Mutations in a nanobody designed against phosphopantetheine adenylyltransferase

The target is phosphopantetheine adenylyltransferase from Symbiobacterium thermophilum.

Target sequence: MIKAVCPGSFDPVTLGHLDIIERAARTFDEVVVAVLTNPRKEPLFTVEERLEMLREATKHIPNVSVAAADGLLVDFARQQGCRVIVKGLRPIQDFEYEWQMGAVNRQLDGNIETCFLMSRIEYAHLSSSIVRELAYFGRPTEGLVPPFTARRLREKFAKTQP

Starting nanobody, numbered sequentially along the chain: QVQLQESGGGLVQAGGSLRLSCAASGTLFGIDSTGWYRQAPGKERELVASIWSFGFTLYADSVKGRFTISRDNAKNTVYLQMNSLKPEDTAVYYCAVRKMVDLFKDDDYDYWGQGTQVTVSS

Structure prediction before any mutation:
Amino acid sequence: MIKAVCPGSFDPVTLGHLDIIERAARTFDEVVVAVLTNPRKEPLFTVEERLEMLREATKHIPNVSVAAADGLLVDFARQQGCRVIVKGLRPIQDFEYEWQMGAVNRQLDGNIETCFLMSRIEYAHLSSSIVRELAYFGRPTEGLVPPFTARRLREKFAKTQP
Amino acid sequence: QVQLQESGGGLVQAGGSLRLSCAASGTLFGIDSTGWYRQAPGKERELVASIWSFGFTLYADSVKGRFTISRDNAKNTVYLQMNSLKPEDTAVYYCAVRKMVDLFKDDDYDYWGQGTQVTVSS
């Protein structure tokens, strides 16, 4: 039995993320979607909000669970019984950085491997960043994020639009 | 490691124009977007315009039609052409670059310039 972790900020979750999570769930026996925090950045959504959106997006996938992660990713993976870290890979991604991070993680725990799943071409340019900017400027996000997430984005910016 | 240098700010009368430049150097592979922010005294920093790696551009409503963001790949420079300037455009303008790390980890802006002052007199 192989358990994997899909770590990310998920601020918010997109259809590109969901595609990778679904494919990971078909590849591994269990998948944990782990919400990470970046102390150098202020997120659009709280951890609790991101967990809610992720649970809604993945409720149809029986072998997926959602959790918040603190500290080092490899420590979280070990605590969850995960042997694999799954990441999505886009065509214009800085692969050298990801290679170095994967190498560091393996040095910290030699029993944990990093696996990359290739993004579908229709999601090659889709990121939480462009979704947040579209929503910030009042542009629709339907078709880019799950419907529950699109509603949460509209609500988040409805209070701050002048 | 990206270094950003803004230029082109200054004092201009209302109705005038300025062109800001953001020259990038260092390791430029993987840049996803470049944005221009501004911050007036006592105000929150706000995103004014952005240009994404595929040419897609976004503008705040307050500057749409007056400002144009563009990129010169040969010079590794992003420009903000500011026309029909108003006193409320007075601010320090910052450029920022976002690099793509992976699909799941999606940081907003990784590198910031030092800022250039734009002052629009009435």

All structures and effects reported here come from computational prediction rather than measurement.

1. L103V, in the binder's CDR3, leaves predicted affinity about level with the starting design, which remains the incumbent, the design to beat. Valine keeps leucine's backbone hydrogen bond to target H17 and its contacts with H17, G88 and R90. The shorter side chain no longer reaches target I20, but a backbone hydrogen bond to G88 appears, which may offset the loss.

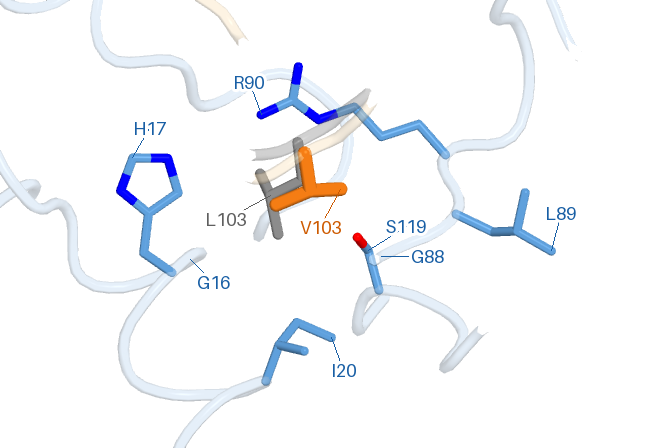
L103V near target H17, I20, G88 and R90, with the old side chain in gray, the new one in orange and target residues in blue. In every panel, a dashed line is a polar contact in that particular model; the text counts only contacts that most of the models share.

2. D107S, also in CDR3, is favored by the calculation and becomes the incumbent. The aspartate only grazes target N38 and K41, whereas the serine makes a backbone hydrogen bond to S129 in a target helix. Elsewhere, binder D32 gains a salt bridge to target R90, while binder D102 loses one to K87. Since the new hydrogen bond uses the main chain, the small neutral residue probably helps by letting the loop settle differently.

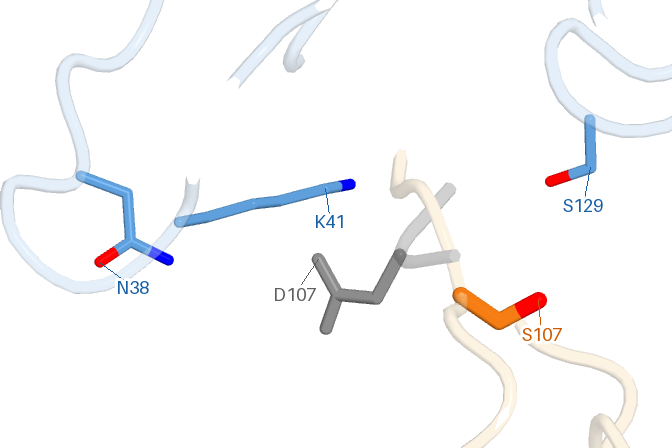
D107S with target N38, K41 and S129.

3. With F56L/M100I/V101R, predicted affinity increases, and all three mutations join D107S in the incumbent. In CDR2, leucine retains phenylalanine's contact with target I130 but gives up L134. In CDR3, isoleucine trades methionine's packing against target R90 and I92 for a backbone hydrogen bond to R90, previously made by V101, and the long arginine lies against target Y97. Binder D106 also gains hydrogen bonds to the backbone of target S128 and S129. No single mutation can be credited.

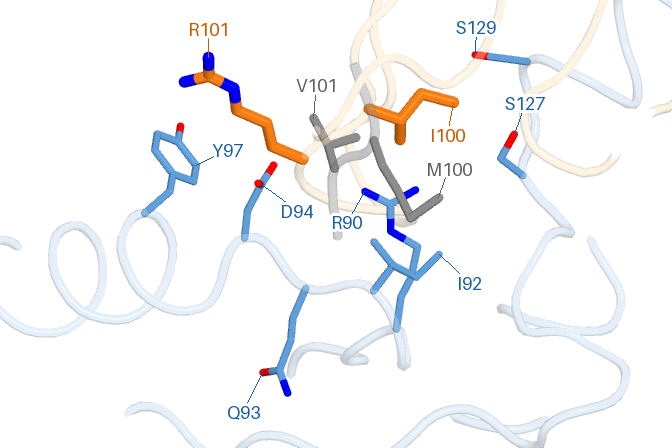
M100I and V101R with target R90, I92, Y97 and S129.

4. The calculation is indifferent to D102N in CDR3, and the incumbent stands. The aspartate sits close to the like charge of target E98; asparagine instead hydrogen-bonds to E98 and touches Q93. The chemistry looks more suitable, but the unchanged outcome suggests that the repulsion costs little.

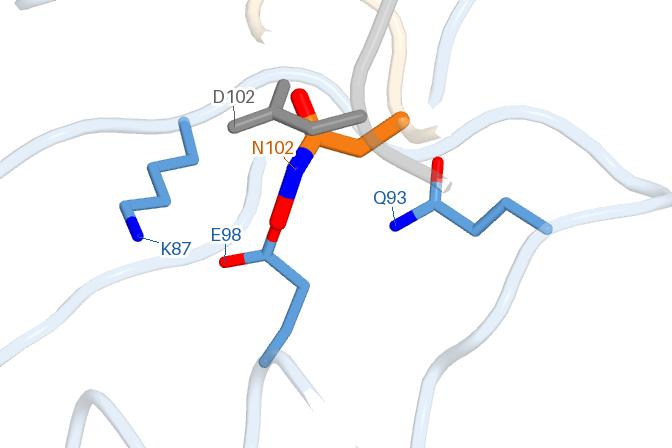
D102N with target K87, Q93 and E98.

5. R101K/D106G/Y109E, all in CDR3, gives a poorer predicted binder and is discarded. Lysine preserves the contact with target Y97. Glycine, however, forfeits the aspartate's hydrogen bonds to the backbone of target S128 and S129 and its salt bridge to R132. Glutamate loses the tyrosine's packing and hydrogen bond with target E133, an acid it would tend to repel. Binder R98 and S107 also lose their bonds to S129, so a general loosening along this helix is a plausible cause.

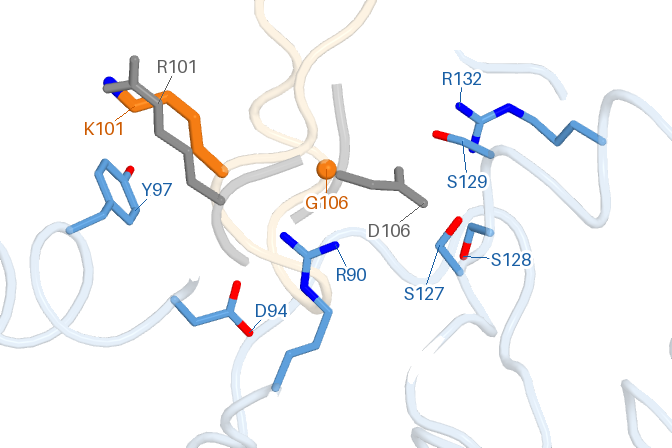
D106G and R101K with target Y97, S128, S129 and R132.

6. G30N, in CDR1, has no clear effect on predicted affinity and is not retained. Glycine makes no consistent contact, and asparagine merely brushes target Q93 and D94. The position appears too peripheral for this added polar group to matter.

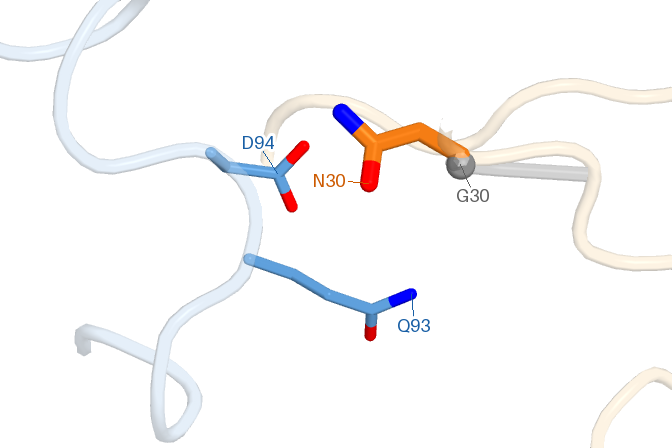
G30N with target Q93 and D94.

7. The calculation disfavors L56I/F104E/S107G, leaving the incumbent in place. In CDR2, isoleucine loses leucine's contact with target I130. In CDR3, the F104 ring occupies a largely hydrophobic pocket formed by target C6, F10, H17 and I20. Glutamate keeps the backbone hydrogen bond to S9 but turns toward P7, K87 and G88, near the like charge of target E98. Glycine at 107 loses the bond to S129. Any of these changes could contribute.

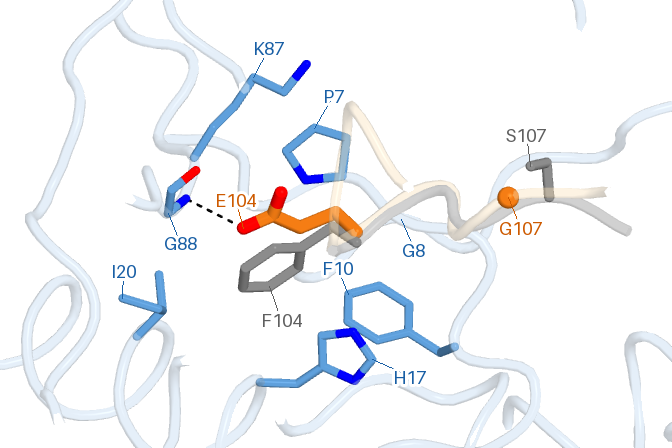
F104E and S107G with target P7, F10, H17, I20, K87 and G88.

8. D102E is neutral in the calculation and is not adopted. The longer CDR3 acid reaches target K87 and hydrogen-bonds to the backbone of G88, but remains near E98, while binder D106 loses its hold on target S128. As with asparagine, new contacts from this position bring no net gain.

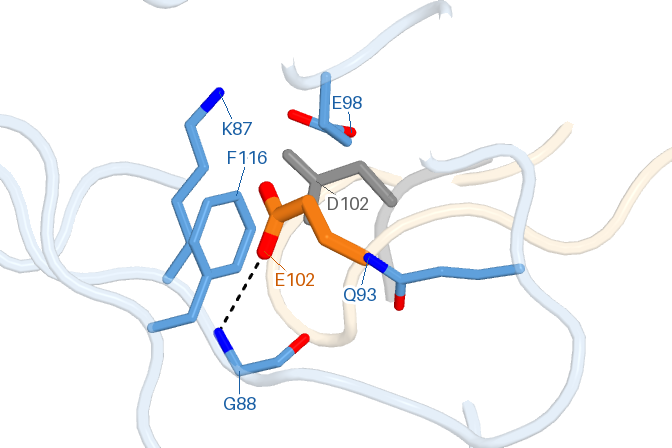
D102E with target K87, G88 and E98.

9. Predicted affinity stays about the same with F29A/G30N/K105E, so the incumbent is kept. In CDR1, neither phenylalanine nor alanine at 29 touches the target consistently, and N30 only skims target Q93. In CDR3, lysine's marginal contact with target S9 and L36 disappears with glutamate. Tolerance of both a lost ring and a reversed charge suggests that these side chains contribute little.

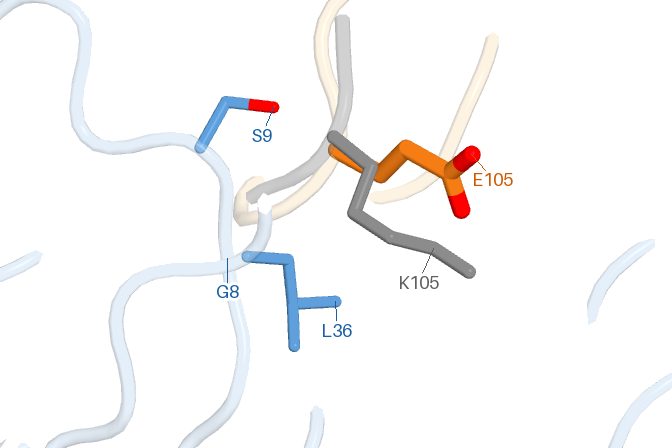
K105E with target G8, S9 and L36.

10. R101L/D102P/D106L, in CDR3, is a much poorer predicted binder and is rejected. L101 loses arginine's contact with target Y97, although P102 now rests against Y97 and E98. Leucine at 106 cannot reproduce the aspartate's polar bonds to target S128, S129 and R132, and lies against G8 and L36 instead. The backbone bonds from binder F104 to S9 and from S107 to S129 also vanish. The loop seems to be displaced, perhaps by the loss of the acid at 106, the rigidity of proline, or both.

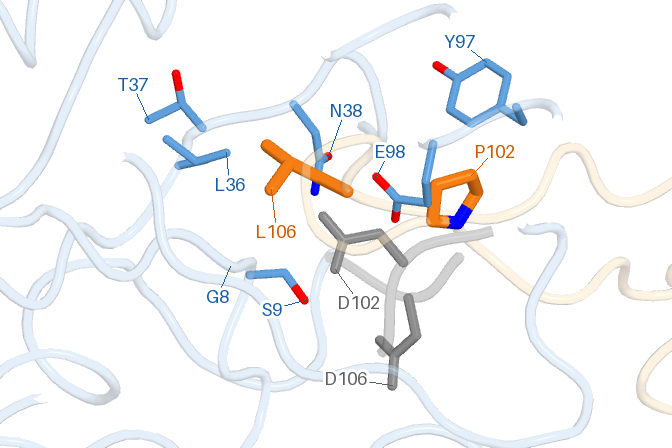
D106L and D102P with target G8, L36, Y97 and E98, the old binder laid onto the new pose.

11. Predicted affinity decreases sharply with D32E/W52I/F104L, and none of the mutations is kept. In CDR1, glutamate exchanges the salt bridge to target R90 for a hydrogen bond to S127 and contact with I130. In CDR2, tryptophan covers target S129, I130 and E133 and hydrogen-bonds to E133; isoleucine, smaller and without a side-chain donor, hardly reaches the helix. In CDR3, leucine keeps most of the F104 pocket contacts. The lost tryptophan is thus a likely contributor, though it is not tested alone.

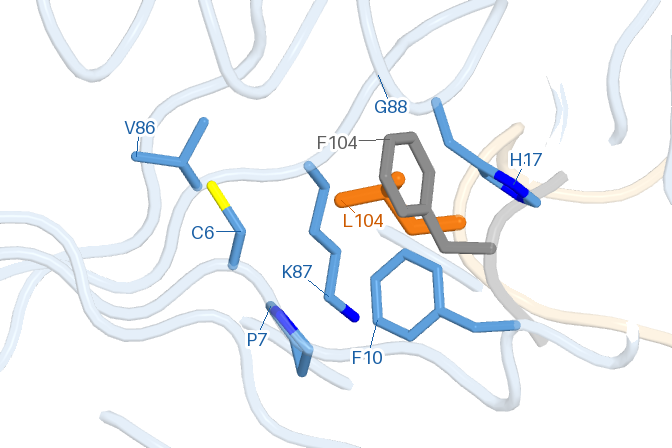
F104L with target C6, P7, F10, H17 and K87.

12. R101E/F104E/D106E, in CDR3, is about as good a predicted binder as the incumbent, which it does not replace. E101 leaves target Y97 for a salt bridge to K41, and E104 gives up the hydrophobic contacts for a salt bridge to K87. E106 moves from the S128 and S129 site toward target S9, D11 and K41, while binder S107 gains bonds to S129 and R132. The new polar contacts may compensate for those lost, so neither F104 nor D106 appears indispensable.

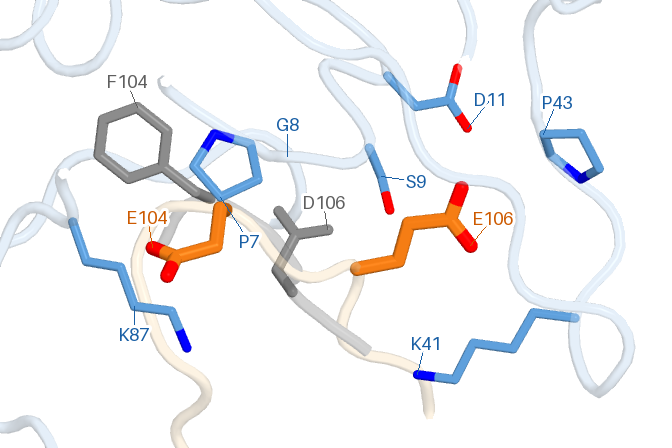
F104E and D106E with target P7, S9, D11, K41 and K87.

13. I100E, in CDR3, is disfavored by the calculation and dropped. Glutamate forms a salt bridge to target R90 in place of isoleucine's backbone hydrogen bond, and binder D106 loses packing against target S128 and S129, along with its bond to S128. The new charge pair apparently fails to repay the disturbance to the loop, perhaps because binder D32 already offers R90 a partner in the incumbent.

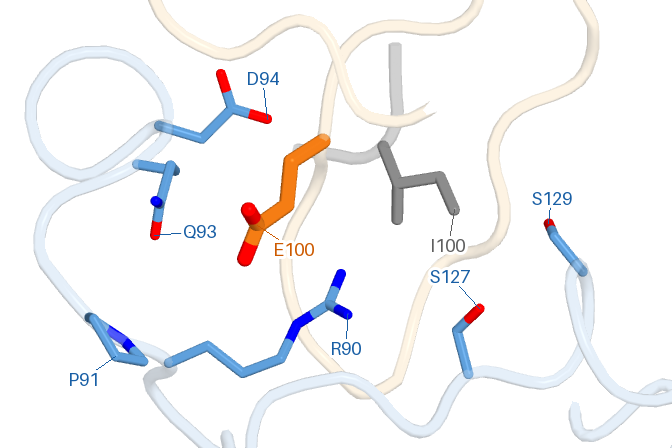
I100E with target R90, D94, S127 and S129.

14. L58N/I100V/D108G brings a large decrease in predicted affinity and is set aside. In CDR2, leucine nestles among target E133, L134, F137 and R139; asparagine hydrogen-bonds to E133 and R139 but loses the hydrophobic L134 contact. In CDR3, V100 keeps the backbone bond to R90, while glycine removes the D108 salt bridge to target R40. Binder R98 also loses its salt bridge to E133. The new hydrogen bonds seem insufficient to cover these combined losses.

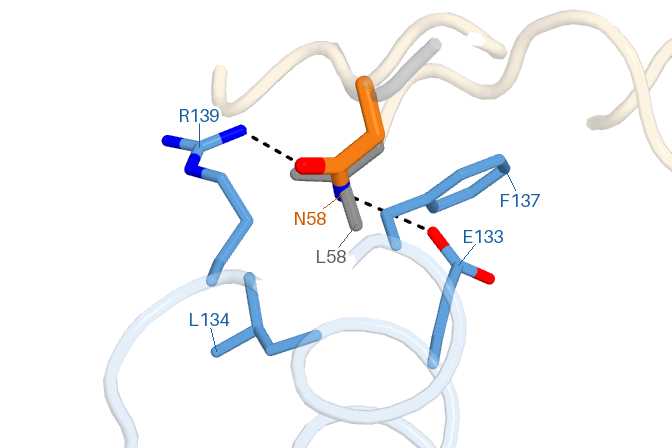
L58N with target E133, L134, F137 and R139.

15. The calculation strongly disfavors L58F/I100L/R101H, and the incumbent holds. In CDR2, phenylalanine gains target I130 and loses R139. In CDR3, L100 lies against target R90 and I92 and bonds to the backbone of D94, while H101 keeps the Y97 contact and takes over the bond to R90. Framework L47, however, loses its contacts with target E133 and Y136. The bulkier ring at 58 may push it away, but the mutated residues' own contacts do not explain so large a decrease.

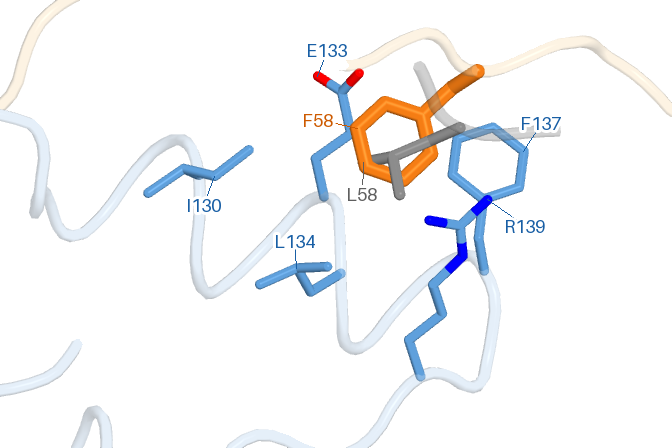
L58F with target I130, E133, L134, F137 and R139.

16. Y59R, in CDR2, leaves predicted affinity essentially unchanged and is not carried forward. Both tyrosine and arginine make only glancing contact with target F137, suggesting that this side chain has little role at the interface.

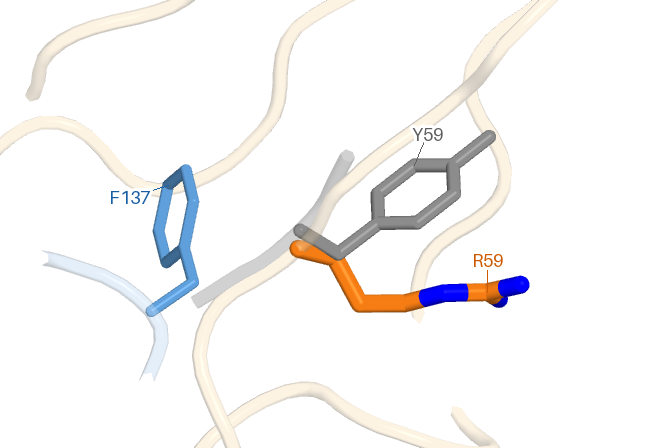
Y59R with target F137.

17. S50A, also in CDR2, yields a poorer predicted binder and is not kept. Removing the hydroxyl abolishes a hydrogen bond to target E133, and binder D106 also loses its bonds to the backbone of target S128 and S129. Because the mutation is made alone, it gives direct support to the inference that E133 benefits from a donor at this position.

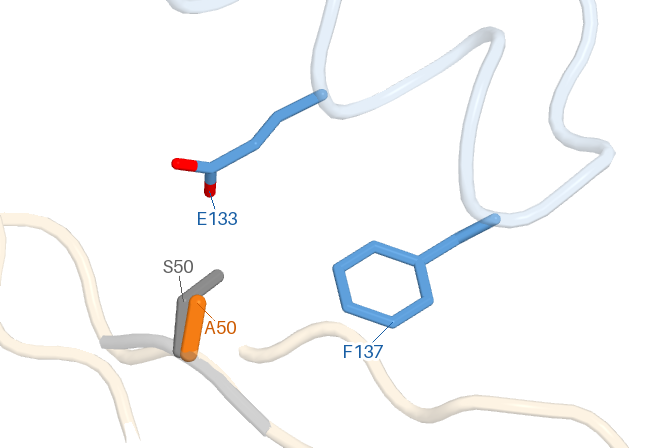
S50A with target E133 and F137.

18. D32A/S33P/D108E is strongly disfavored by the calculation and discarded. In the incumbent, D32 in CDR1 and D108 in CDR3 form salt bridges to target R90 and R40 respectively, and S33 in CDR1 lightly touches E133. The variant cannot be placed reliably on the target, so its contacts are unknown. Removing one acid, lengthening another and constraining CDR1 with proline are all possible causes.

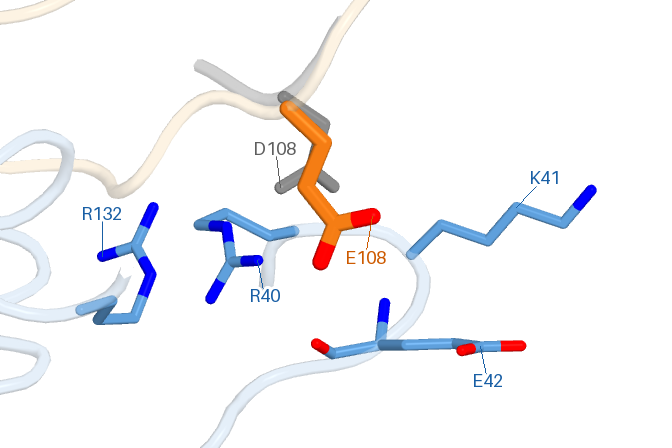
D108E with target R40, K41, E42 and R132, the variant laid onto the earlier design's pose.

The best design overall is the incumbent from design 3, carrying F56L/M100I/V101R/D107S. It is a far better predicted binder than the starting nanobody, and its interface is modelled with confidence.

Final sequence: QVQLQESGGGLVQAGGSLRLSCAASGTLFGIDSTGWYRQAPGKERELVASIWSFGLTLYADSVKGRFTISRDNAKNTVYLQMNSLKPEDTAVYYCAVRKIRDLFKDSDYDYWGQGTQVTVSS

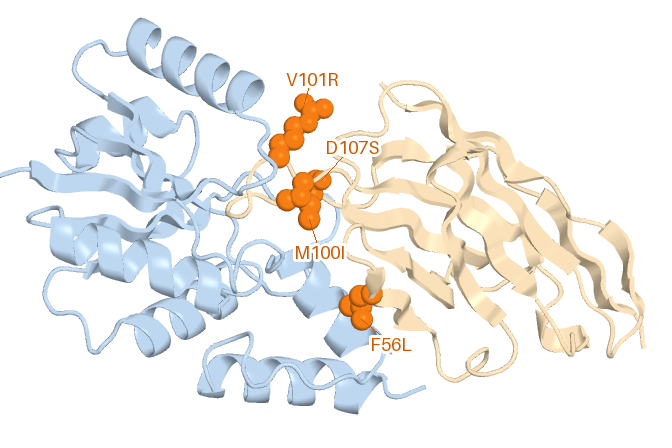
The whole final complex, with the target in pale blue, the binder in pale orange and the side chains that differ from the start as orange spheres.

The predictions favor a binder that engages the target helix from S128 to F137 with both polar and hydrophobic groups. Target E133 is met by hydrogen-bond donors at binder S50, W52 and Y109 and by the positive charge of R98, with only the serine tested alone. The nonpolar surface of target I130, L134, Y136 and F137 is covered by binder L47, W52, F54, L56, L58 and A60. Leucine appears to suit position 58, since designs with a polar or a bulkier replacement fare much worse, though both carry other mutations.

In CDR3, the calculation prefers serine to aspartate at 107 and isoleucine to glutamate at 100, where the main chain bonds to target S129 and R90 respectively. Binder D106 caps the start of the helix and F104 fills the hydrophobic pocket, although an arrangement with glutamates at 101, 104 and 106 does about as well. Aspartates at 32 and 108 pair with target R90 and R40, and every design that changes either fares much worse, again alongside other mutations. Binder positions 29, 30, 59, 102, 103 and 105 tolerate at least some substitutions without gain. The predictions argue against stripping donors from around E133, removing the acid at 106, introducing proline into these loops, and adding a salt bridge at the expense of the loop's existing contacts.